Point mutations in a nanobody against a Carboxydocella nucleotidyltransferase domain protein

The target was a polymerase beta nucleotidyltransferase domain-containing protein from Carboxydocella, possibly a single domain of it: MSKESIYSLEDIKNKLEPIFRKFGLKRAAVFGSYARKEASMSSDVDLLVLLDDTFELEKYLKFEAAVKRALKKNVDILEYRCINPVMRDDILKEAIEIYGNKRQENTPGNS

The starting binder was a 113-residue nanobody: QVQLQESGGGLVQAGGSLRLSCAASGNTSRLLVMGWYRQAPGKEREFVAAILVNGNTNYADSVKGRFTISRDNAKNTVYLQMNSLKPEDTAVYYCASLTHDYWGQGTQVTVSS

Structure prediction before any mutation:
Amino acid sequence: MSKESIYSLEDIKNKLEPIFRKFGLKRAAVFGSYARKEASMSSDVDLLVLLDDTFELEKYLKFEAAVKRALKKNVDILEYRCINPVMRDDILKEAIEIYGNKRQENTPGNS
Amino acid sequence: QVQLQESGGGLVQAGGSLRLSCAASGNTSRLLVMGWYRQAPGKEREFVAAILVNGNTNYADSVKGRFTISRDNAKNTVYLQMNSLKPEDTAVYYCASLTHDYWGQGTQVTVSS
Repeated sequence: MSKESIYSLEDIKNKLEPIFRKFGLKRAAVFGSYARKEASMSSDVDLLVLLDDTFELEKYLKFEAAVKRALKKNVDILEYRCINPVMRDDILKEAIEIYGNKRQENTPGNS
Repeated sequence: QVQLQESGGGLVQAGGSLRLSCAASGNTSRLLVMGWYRQAPGKEREFVAAILVNGNTNYADSVKGRFTISRDNAKNTVYLQMNSLKPEDTAVYYCASLTHDYWGQGTQVTVSS
């Protein structure tokens, strides 16, 4: 397998959590083939995020670039507020939360 | 994988108003940052306005206070309300996804004096 092979969800969480904290994300989840445990070597990582109110165009572009650099893979980033209504229930049903800013704000050891 | 379709362009007298719409279809969940660009004859395409999914907006100085960008996430549609139009606003207006280079075909806005 190449170094761009199939990540575990824990791998994804560990690689992205510092970025989510740095950029002030409220929540993040993985969906799609990684959440269904059907990912192949060519699968994109499907990421569902909730951005806080400080995000504007420049900050979002920096966030997206940081995520793609950390995973060294194509990443499809969706936001909770713009999920296509046709697919919303399916995406939310399969999504596995990997970050929760409200609930993980007091995680020990994080400074 | 995303198609963007603009509508609402046309001919209007100076001081008038138009509302442009941009309907997105396909894999629209990637449309976190949407915006409008315009291109007048013989000029480079220029930024007009952008809206992020959280509602935060950015405007070019030339349109600030006259144009309002908004979005309806349930309909996958972005709007540009253009008020107090000037002849200088005459251009083809393009809807775009600012992060992944999806572009519409453009809609003509012509402002007569």

The target site comprised a helical face (Leu57, Tyr60, Leu61, Glu64), a strand (Asp76 to Glu79) and two loops (Leu51 to Glu56, Arg81 to Asn84). Numbering is sequential along each chain and follows no antibody scheme. All structures and binding outcomes came from computational prediction, and none was measured.

In the starting complex, the binder's CDR1 lay along the target strand and reached Tyr60. CDR2 met both target loops and the helix, while CDR3 touched Leu57 and Tyr60. Each candidate was compared with the reference, meaning the best design up to that point, and mutations are named by binder position.

1. T57A, in CDR2, raised predicted affinity. Neither threonine nor alanine made a steady contact with the target, but binder Leu52 gained a contact with target Leu51. Any benefit was probably indirect, perhaps through the way the loop settled. This candidate became the reference.

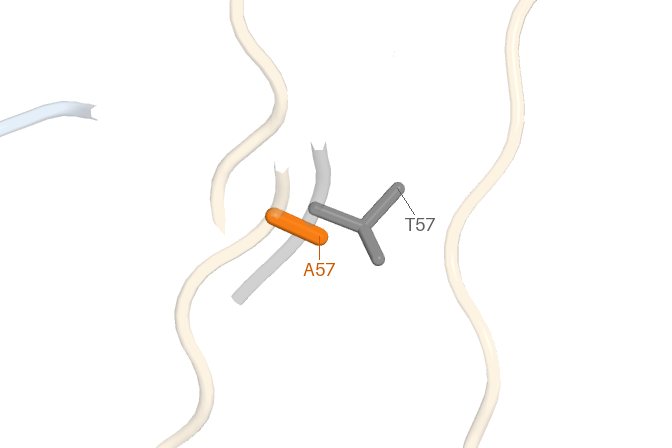
T57A, with no target residue near enough to draw; close-ups show the old side chain in gray, the new one in orange and target residues in blue. Only one of the repeated predictions is pictured each time, with dashes for its possible hydrogen bonds; the text goes by what most predictions agree on, which may be fewer bonds.

2. With N54Y, in CDR2, predicted affinity fell sharply. Binder Asn54 had hydrogen bonded to the backbone of target Asp52 and Phe55, whereas the tyrosine candidate could not be placed reliably on the target. A large aromatic ring probably could not reproduce the close fit of a small amide against this loop.

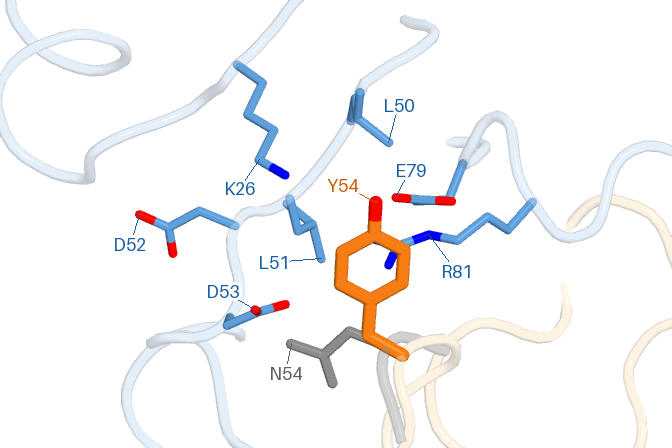
N54Y laid onto the reference pose, near target Leu51, Asp52, Asp53 and Arg81.

3. L52T, in CDR2, was far inferior by the score. The leucine had rested against target Leu51, Phe55, Glu56 and Tyr60, and with threonine the binding orientation became uncertain. The shorter, more polar side chain was probably a poor filler for this largely hydrophobic patch.

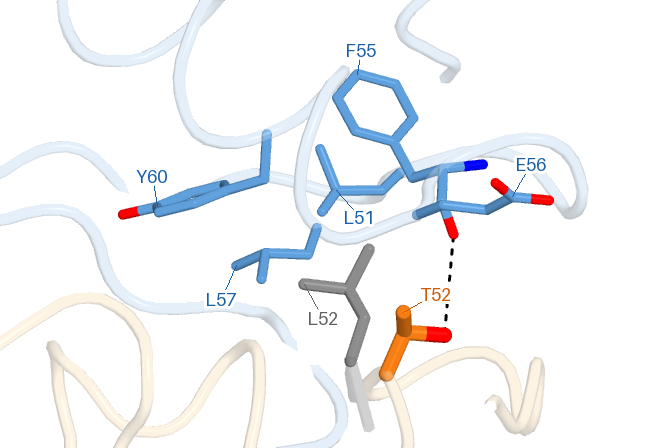
L52T with target Leu51, Phe55, Glu56, Leu57 and Tyr60.

4. The CDR2 mutation N58G was predicted to bind more tightly. The asparagine had touched target Leu57 and hydrogen bonded to its backbone, while glycine only grazed it. Binder Val33 and Leu52 now packed against Leu57, although Leu52 left target Leu51 and Glu56, and binder Leu32 left target Glu79. Removing the side chain may have let Leu57 settle against more hydrophobic partners. N58G joined T57A in the reference.

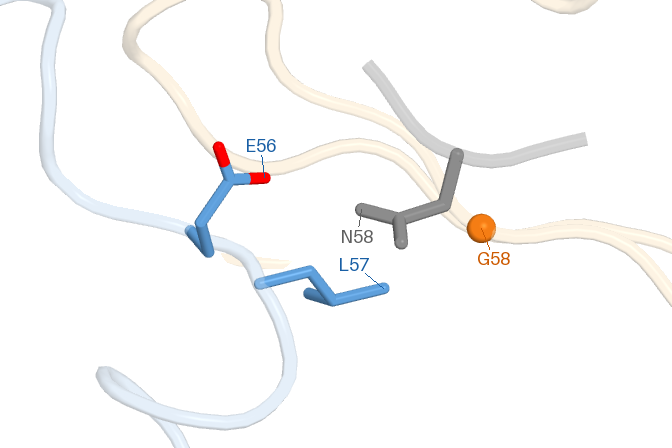
N58G beside target Glu56 and Leu57.

5. T99H, in CDR3, lowered predicted affinity. In the reference, the threonine now lay against target Glu64, and histidine kept that contact and added a hydrogen bond. Elsewhere the binder gained contacts with target Glu56, Glu79 and Arg81, but lost those from Ser29 to target Asn84, Val33 to target Tyr60 and Leu52 to target Leu57. Accommodating the ring may have cost more than the new bond returned.

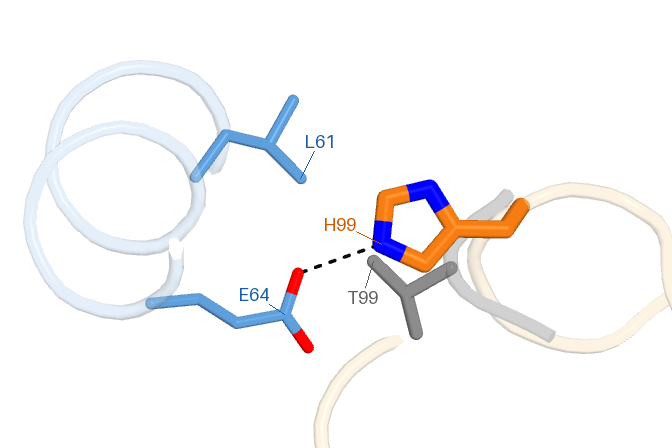
T99H with target Leu61 and Glu64.

6. T99V was predicted to bind much more weakly. Valine, similar in shape to threonine, still touched target Glu64. Binder Leu32 regained target Glu79, and binder Leu52 lost target Leu57. These modest changes did not account for so large a drop, though exchanging a hydroxyl for a methyl group beside a carboxylate was a plausible cause.

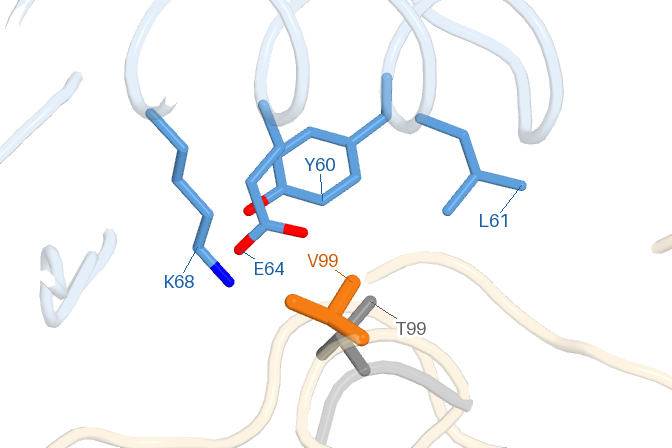
T99V with target Tyr60, Leu61, Glu64 and Lys68.

7. For N56Y, in CDR2, predicted affinity fell. Binder Asn56 had hydrogen bonded to the backbone of target Asp53 and Phe55. The candidate docked in a different pose, with the tyrosine against target Leu78 on the strand. This suggested that the asparagine's bonds helped to fix the nanobody's orientation.

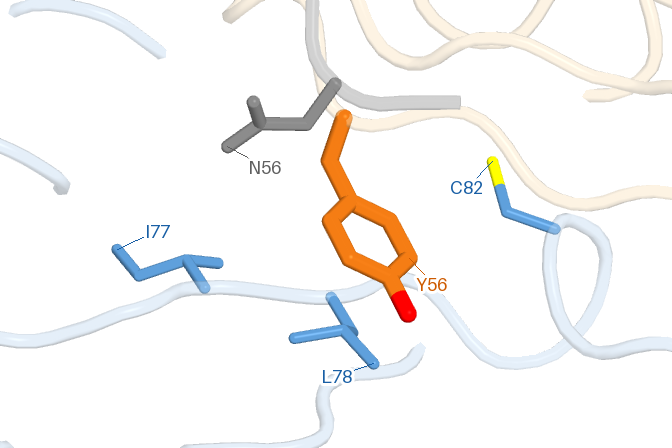
N56Y with target Ile77, Leu78 and Cys82, the reference binder laid onto the candidate's pose.

8. L52M reduced predicted affinity greatly. The leucine had been in contact with target Phe55, Leu57 and Tyr60, and methionine yielded no dependable binding geometry. Since both this flexible hydrophobic residue and threonine fared badly, the patch appeared to need leucine's branched shape and reach as well as its nonpolar character.

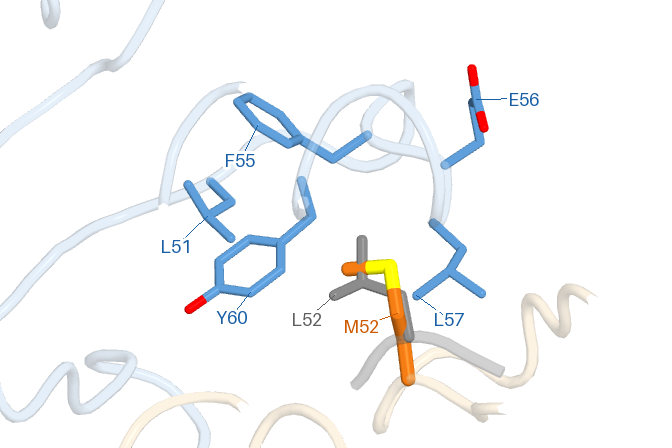
L52M among target Leu51, Phe55, Glu56, Leu57 and Tyr60.

9. N54D was far inferior by the score, and its position on the target was unresolved. Aspartate is nearly the size of asparagine, but it lacks the amide hydrogen bond donor and would bring a negative charge close to target Asp52 and Asp53. Together with N54Y, this pointed to a need for a compact, neutral donor to the backbone of target Asp52 and Phe55.

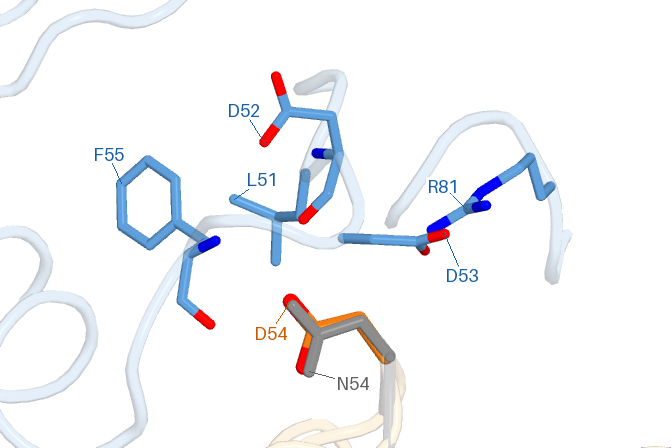
N54D laid onto the reference pose, near target Asp52, Asp53, Phe55 and Arg81.

10. The N56M candidate was predicted to bind more weakly. The hydrogen bonds to target Asp53 and Phe55 were lost and the nanobody docked differently, leaving methionine only loosely near target Asp76, Ile77, Leu78 and Cys82. As with tyrosine, a larger side chain without the amide seemed unable to hold the original pose.

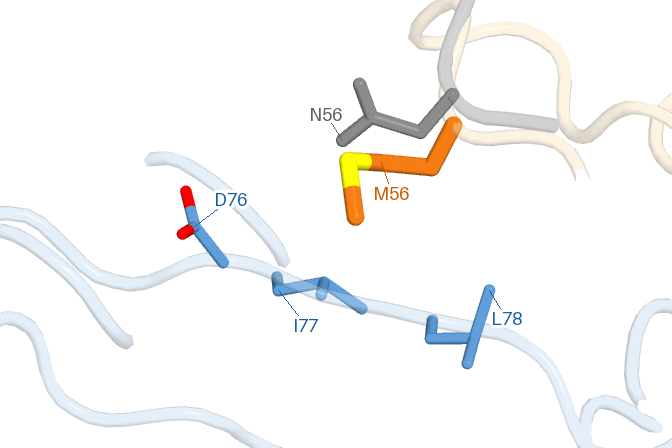
N56M with target Asp76, Ile77 and Leu78, the reference binder laid onto the candidate's pose.

11. L32R, in CDR1, caused a large fall in predicted affinity. The leucine had sat against target Tyr60 and Ile77, between helix and strand, whereas arginine gave no well-defined complex. A long, charged side chain was probably ill suited to this nonpolar surface, despite the nearby target Glu79.

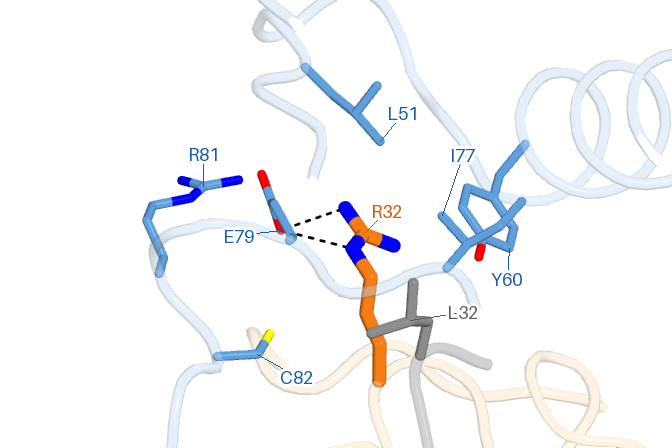
L32R with target Leu51, Tyr60, Ile77, Glu79, Arg81 and Cys82.

12. With L32Y, predicted affinity fell steeply. Tyrosine kept target Tyr60, gave up Ile77 and reached Leu51, Glu79 and Cys82, and the pose shifted. Binder Arg30 moved from target Asp76 to Cys82, forming a backbone hydrogen bond there. Binder Ala50 met target Leu57, while binder Leu52 lost target Tyr60. The ring appeared too bulky to fit without displacing its neighbors.

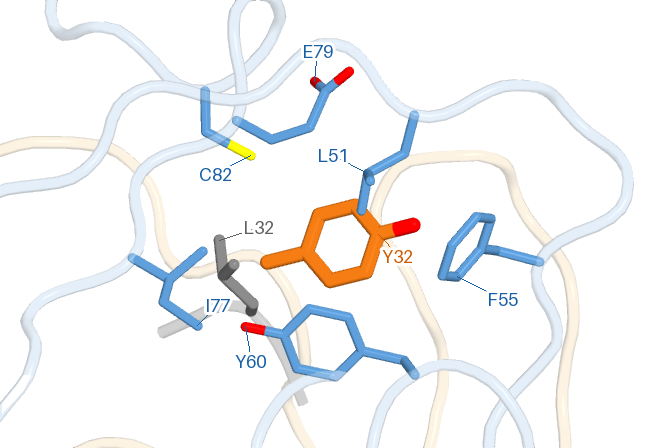
L32Y with target Leu51, Phe55, Tyr60, Ile77, Glu79 and Cys82.

13. R30K, in CDR1, was superior by the score. The arginine had formed a salt bridge with target Asp76, whereas lysine kept the positive charge but only brushed Asp76, Ile77 and Leu78. The contacts at this position did not explain the gain, though they indicated that the salt bridge was dispensable. R30K was carried into the reference with T57A and N58G.

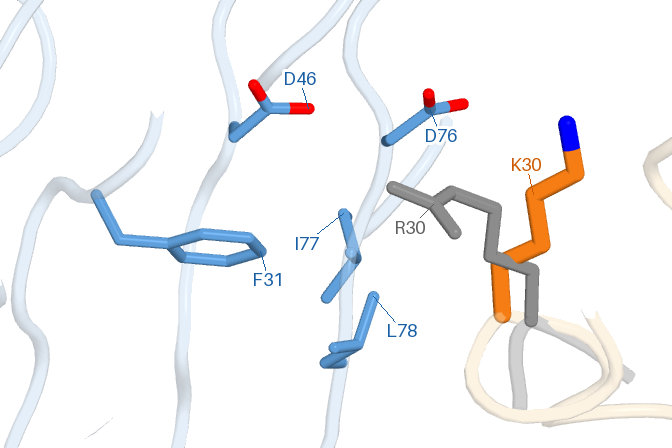
R30K near target Asp76, Ile77 and Leu78.

14. L32G was predicted to bind far more weakly. In the updated reference, the leucine touched target Tyr60, Ile77 and Leu78, and without it no stable placement was found. Glycine presumably left a gap and loosened the loop. Taken with arginine and tyrosine, the result implied a preference for a medium-sized aliphatic side chain.

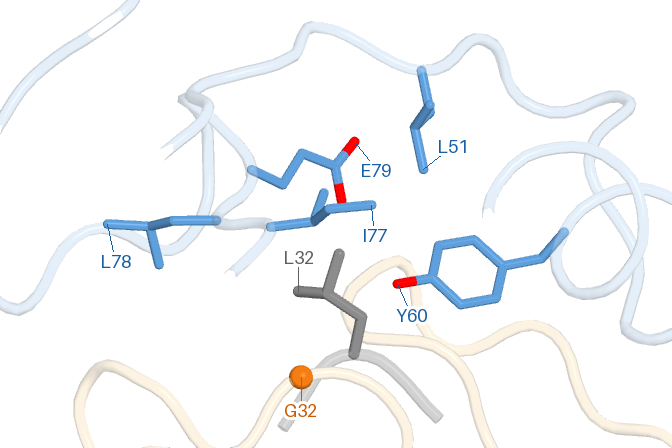
L32G with target Leu51, Tyr60, Ile77, Leu78 and Glu79.

15. After S29V, in CDR1, predicted affinity dropped greatly. The serine had lain against target Leu78 and hydrogen bonded to the backbone of target Asn84. The valine candidate had no trustworthy pose. Valine lacks the hydroxyl and adds a branch, so lost bonding, crowding or both could have been responsible.

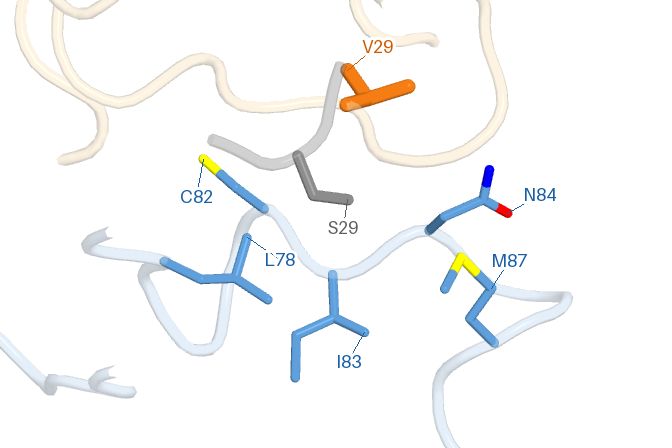
S29V with target Leu78, Cys82, Ile83, Asn84 and Met87.

16. V53A, in CDR2, was much inferior by the score. Valine had packed against target Glu79 and Cys82, and alanine retained only Glu79. Binder Val33 lost target Leu57 and Leu61, while binder Phe47 and Ala50 gained Leu57 and binder Leu52 gained target Glu56. Valine's methyl groups probably braced CDR2 against the target, and the new contacts did not compensate for their removal.

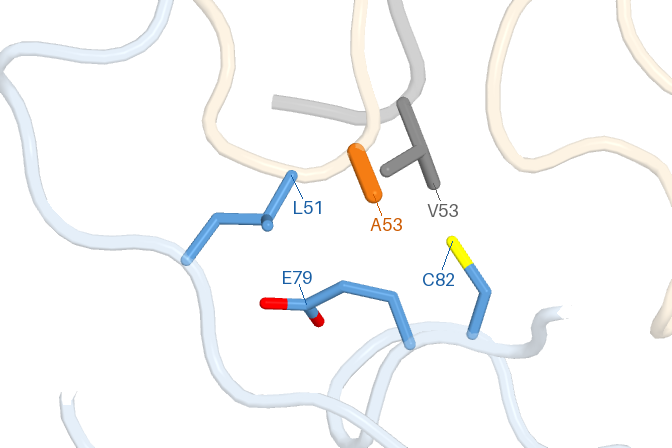
V53A with target Leu51, Glu79 and Cys82.

17. T99R lowered predicted affinity sharply. In this reference, the threonine both touched and hydrogen bonded to target Glu64. Arginine could in principle have paired with that acid, yet the complex was not modelled with confidence. The histidine, valine and arginine results together suggested that the position needed to be both small and polar.

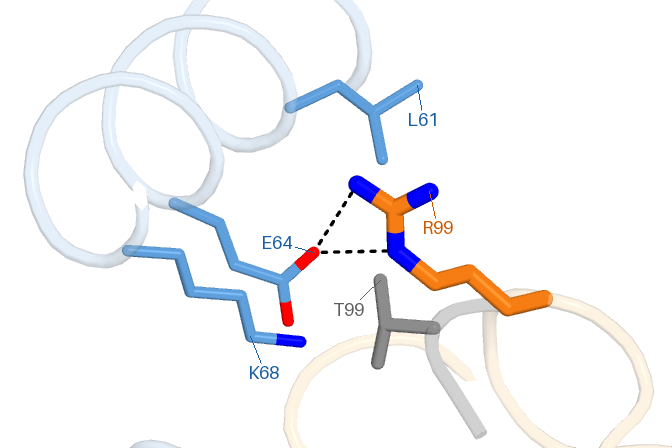
T99R with target Leu61, Glu64 and Lys68.

18. V33T, in CDR1, left predicted affinity essentially unchanged. Valine had touched target Leu57, Tyr60 and Leu61, and threonine retained Leu57 and Tyr60. Binder Leu98 gained target Leu57 and Leu61, while binder Leu52 lost Leu57. The similar branched shape and the added CDR3 packing may have offset the extra polarity. The reference kept valine.

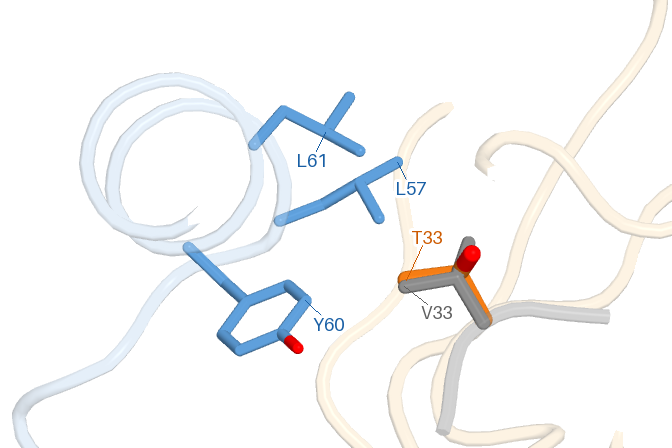
V33T with target Leu57, Tyr60 and Leu61.

The best design overall was candidate 13, which carried R30K, T57A and N58G. It was far superior to the starting nanobody by the score, and its interface was predicted with confidence.

Final sequence: QVQLQESGGGLVQAGGSLRLSCAASGNTSKLLVMGWYRQAPGKEREFVAAILVNGNAGYADSVKGRFTISRDNAKNTVYLQMNSLKPEDTAVYYCASLTHDYWGQGTQVTVSS

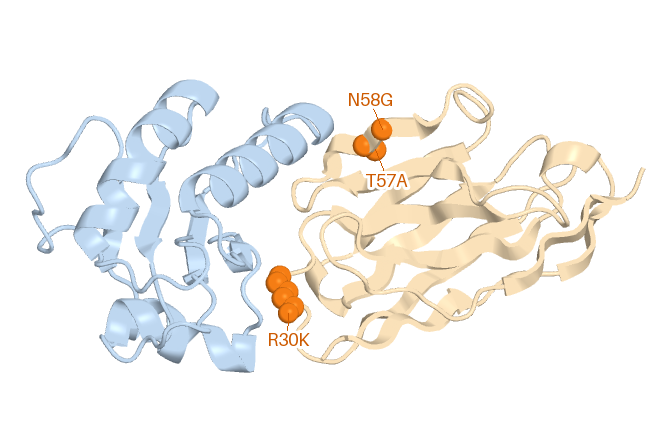
The whole final complex, with the target in pale blue, the binder in pale orange and side chains that differ from the start as orange spheres.

The predictions favored a binder with closely fitted aliphatic residues on the target's nonpolar surfaces. Binder Leu32 covered target Tyr60, Ile77 and Leu78, binder Leu52 covered target Phe55, Leu57 and Tyr60, and binder Val53 met target Glu79 and Cys82. Binder position 33, facing the helix, accepted either valine or threonine.

Around this core, the predictions favored small, neutral hydrogen bonding side chains. Binder Asn54 and Asn56 held the backbone of target Asp52, Asp53 and Phe55, binder Ser29 held that of target Asn84, and binder Thr99 paired with target Glu64. The gains came at positions that ended with little or no direct contact: lysine at binder position 30, alanine at 57 and glycine at 58.

The changes to avoid, according to these predictions, were altering the size or shape of the binder's Leu32 or Leu52, trimming its Val53, and replacing its polar anchors with bulky, nonpolar or charged residues. A hydrogen bond or salt bridge did not by itself make a better design, and appeared useful only when the surrounding fit was preserved.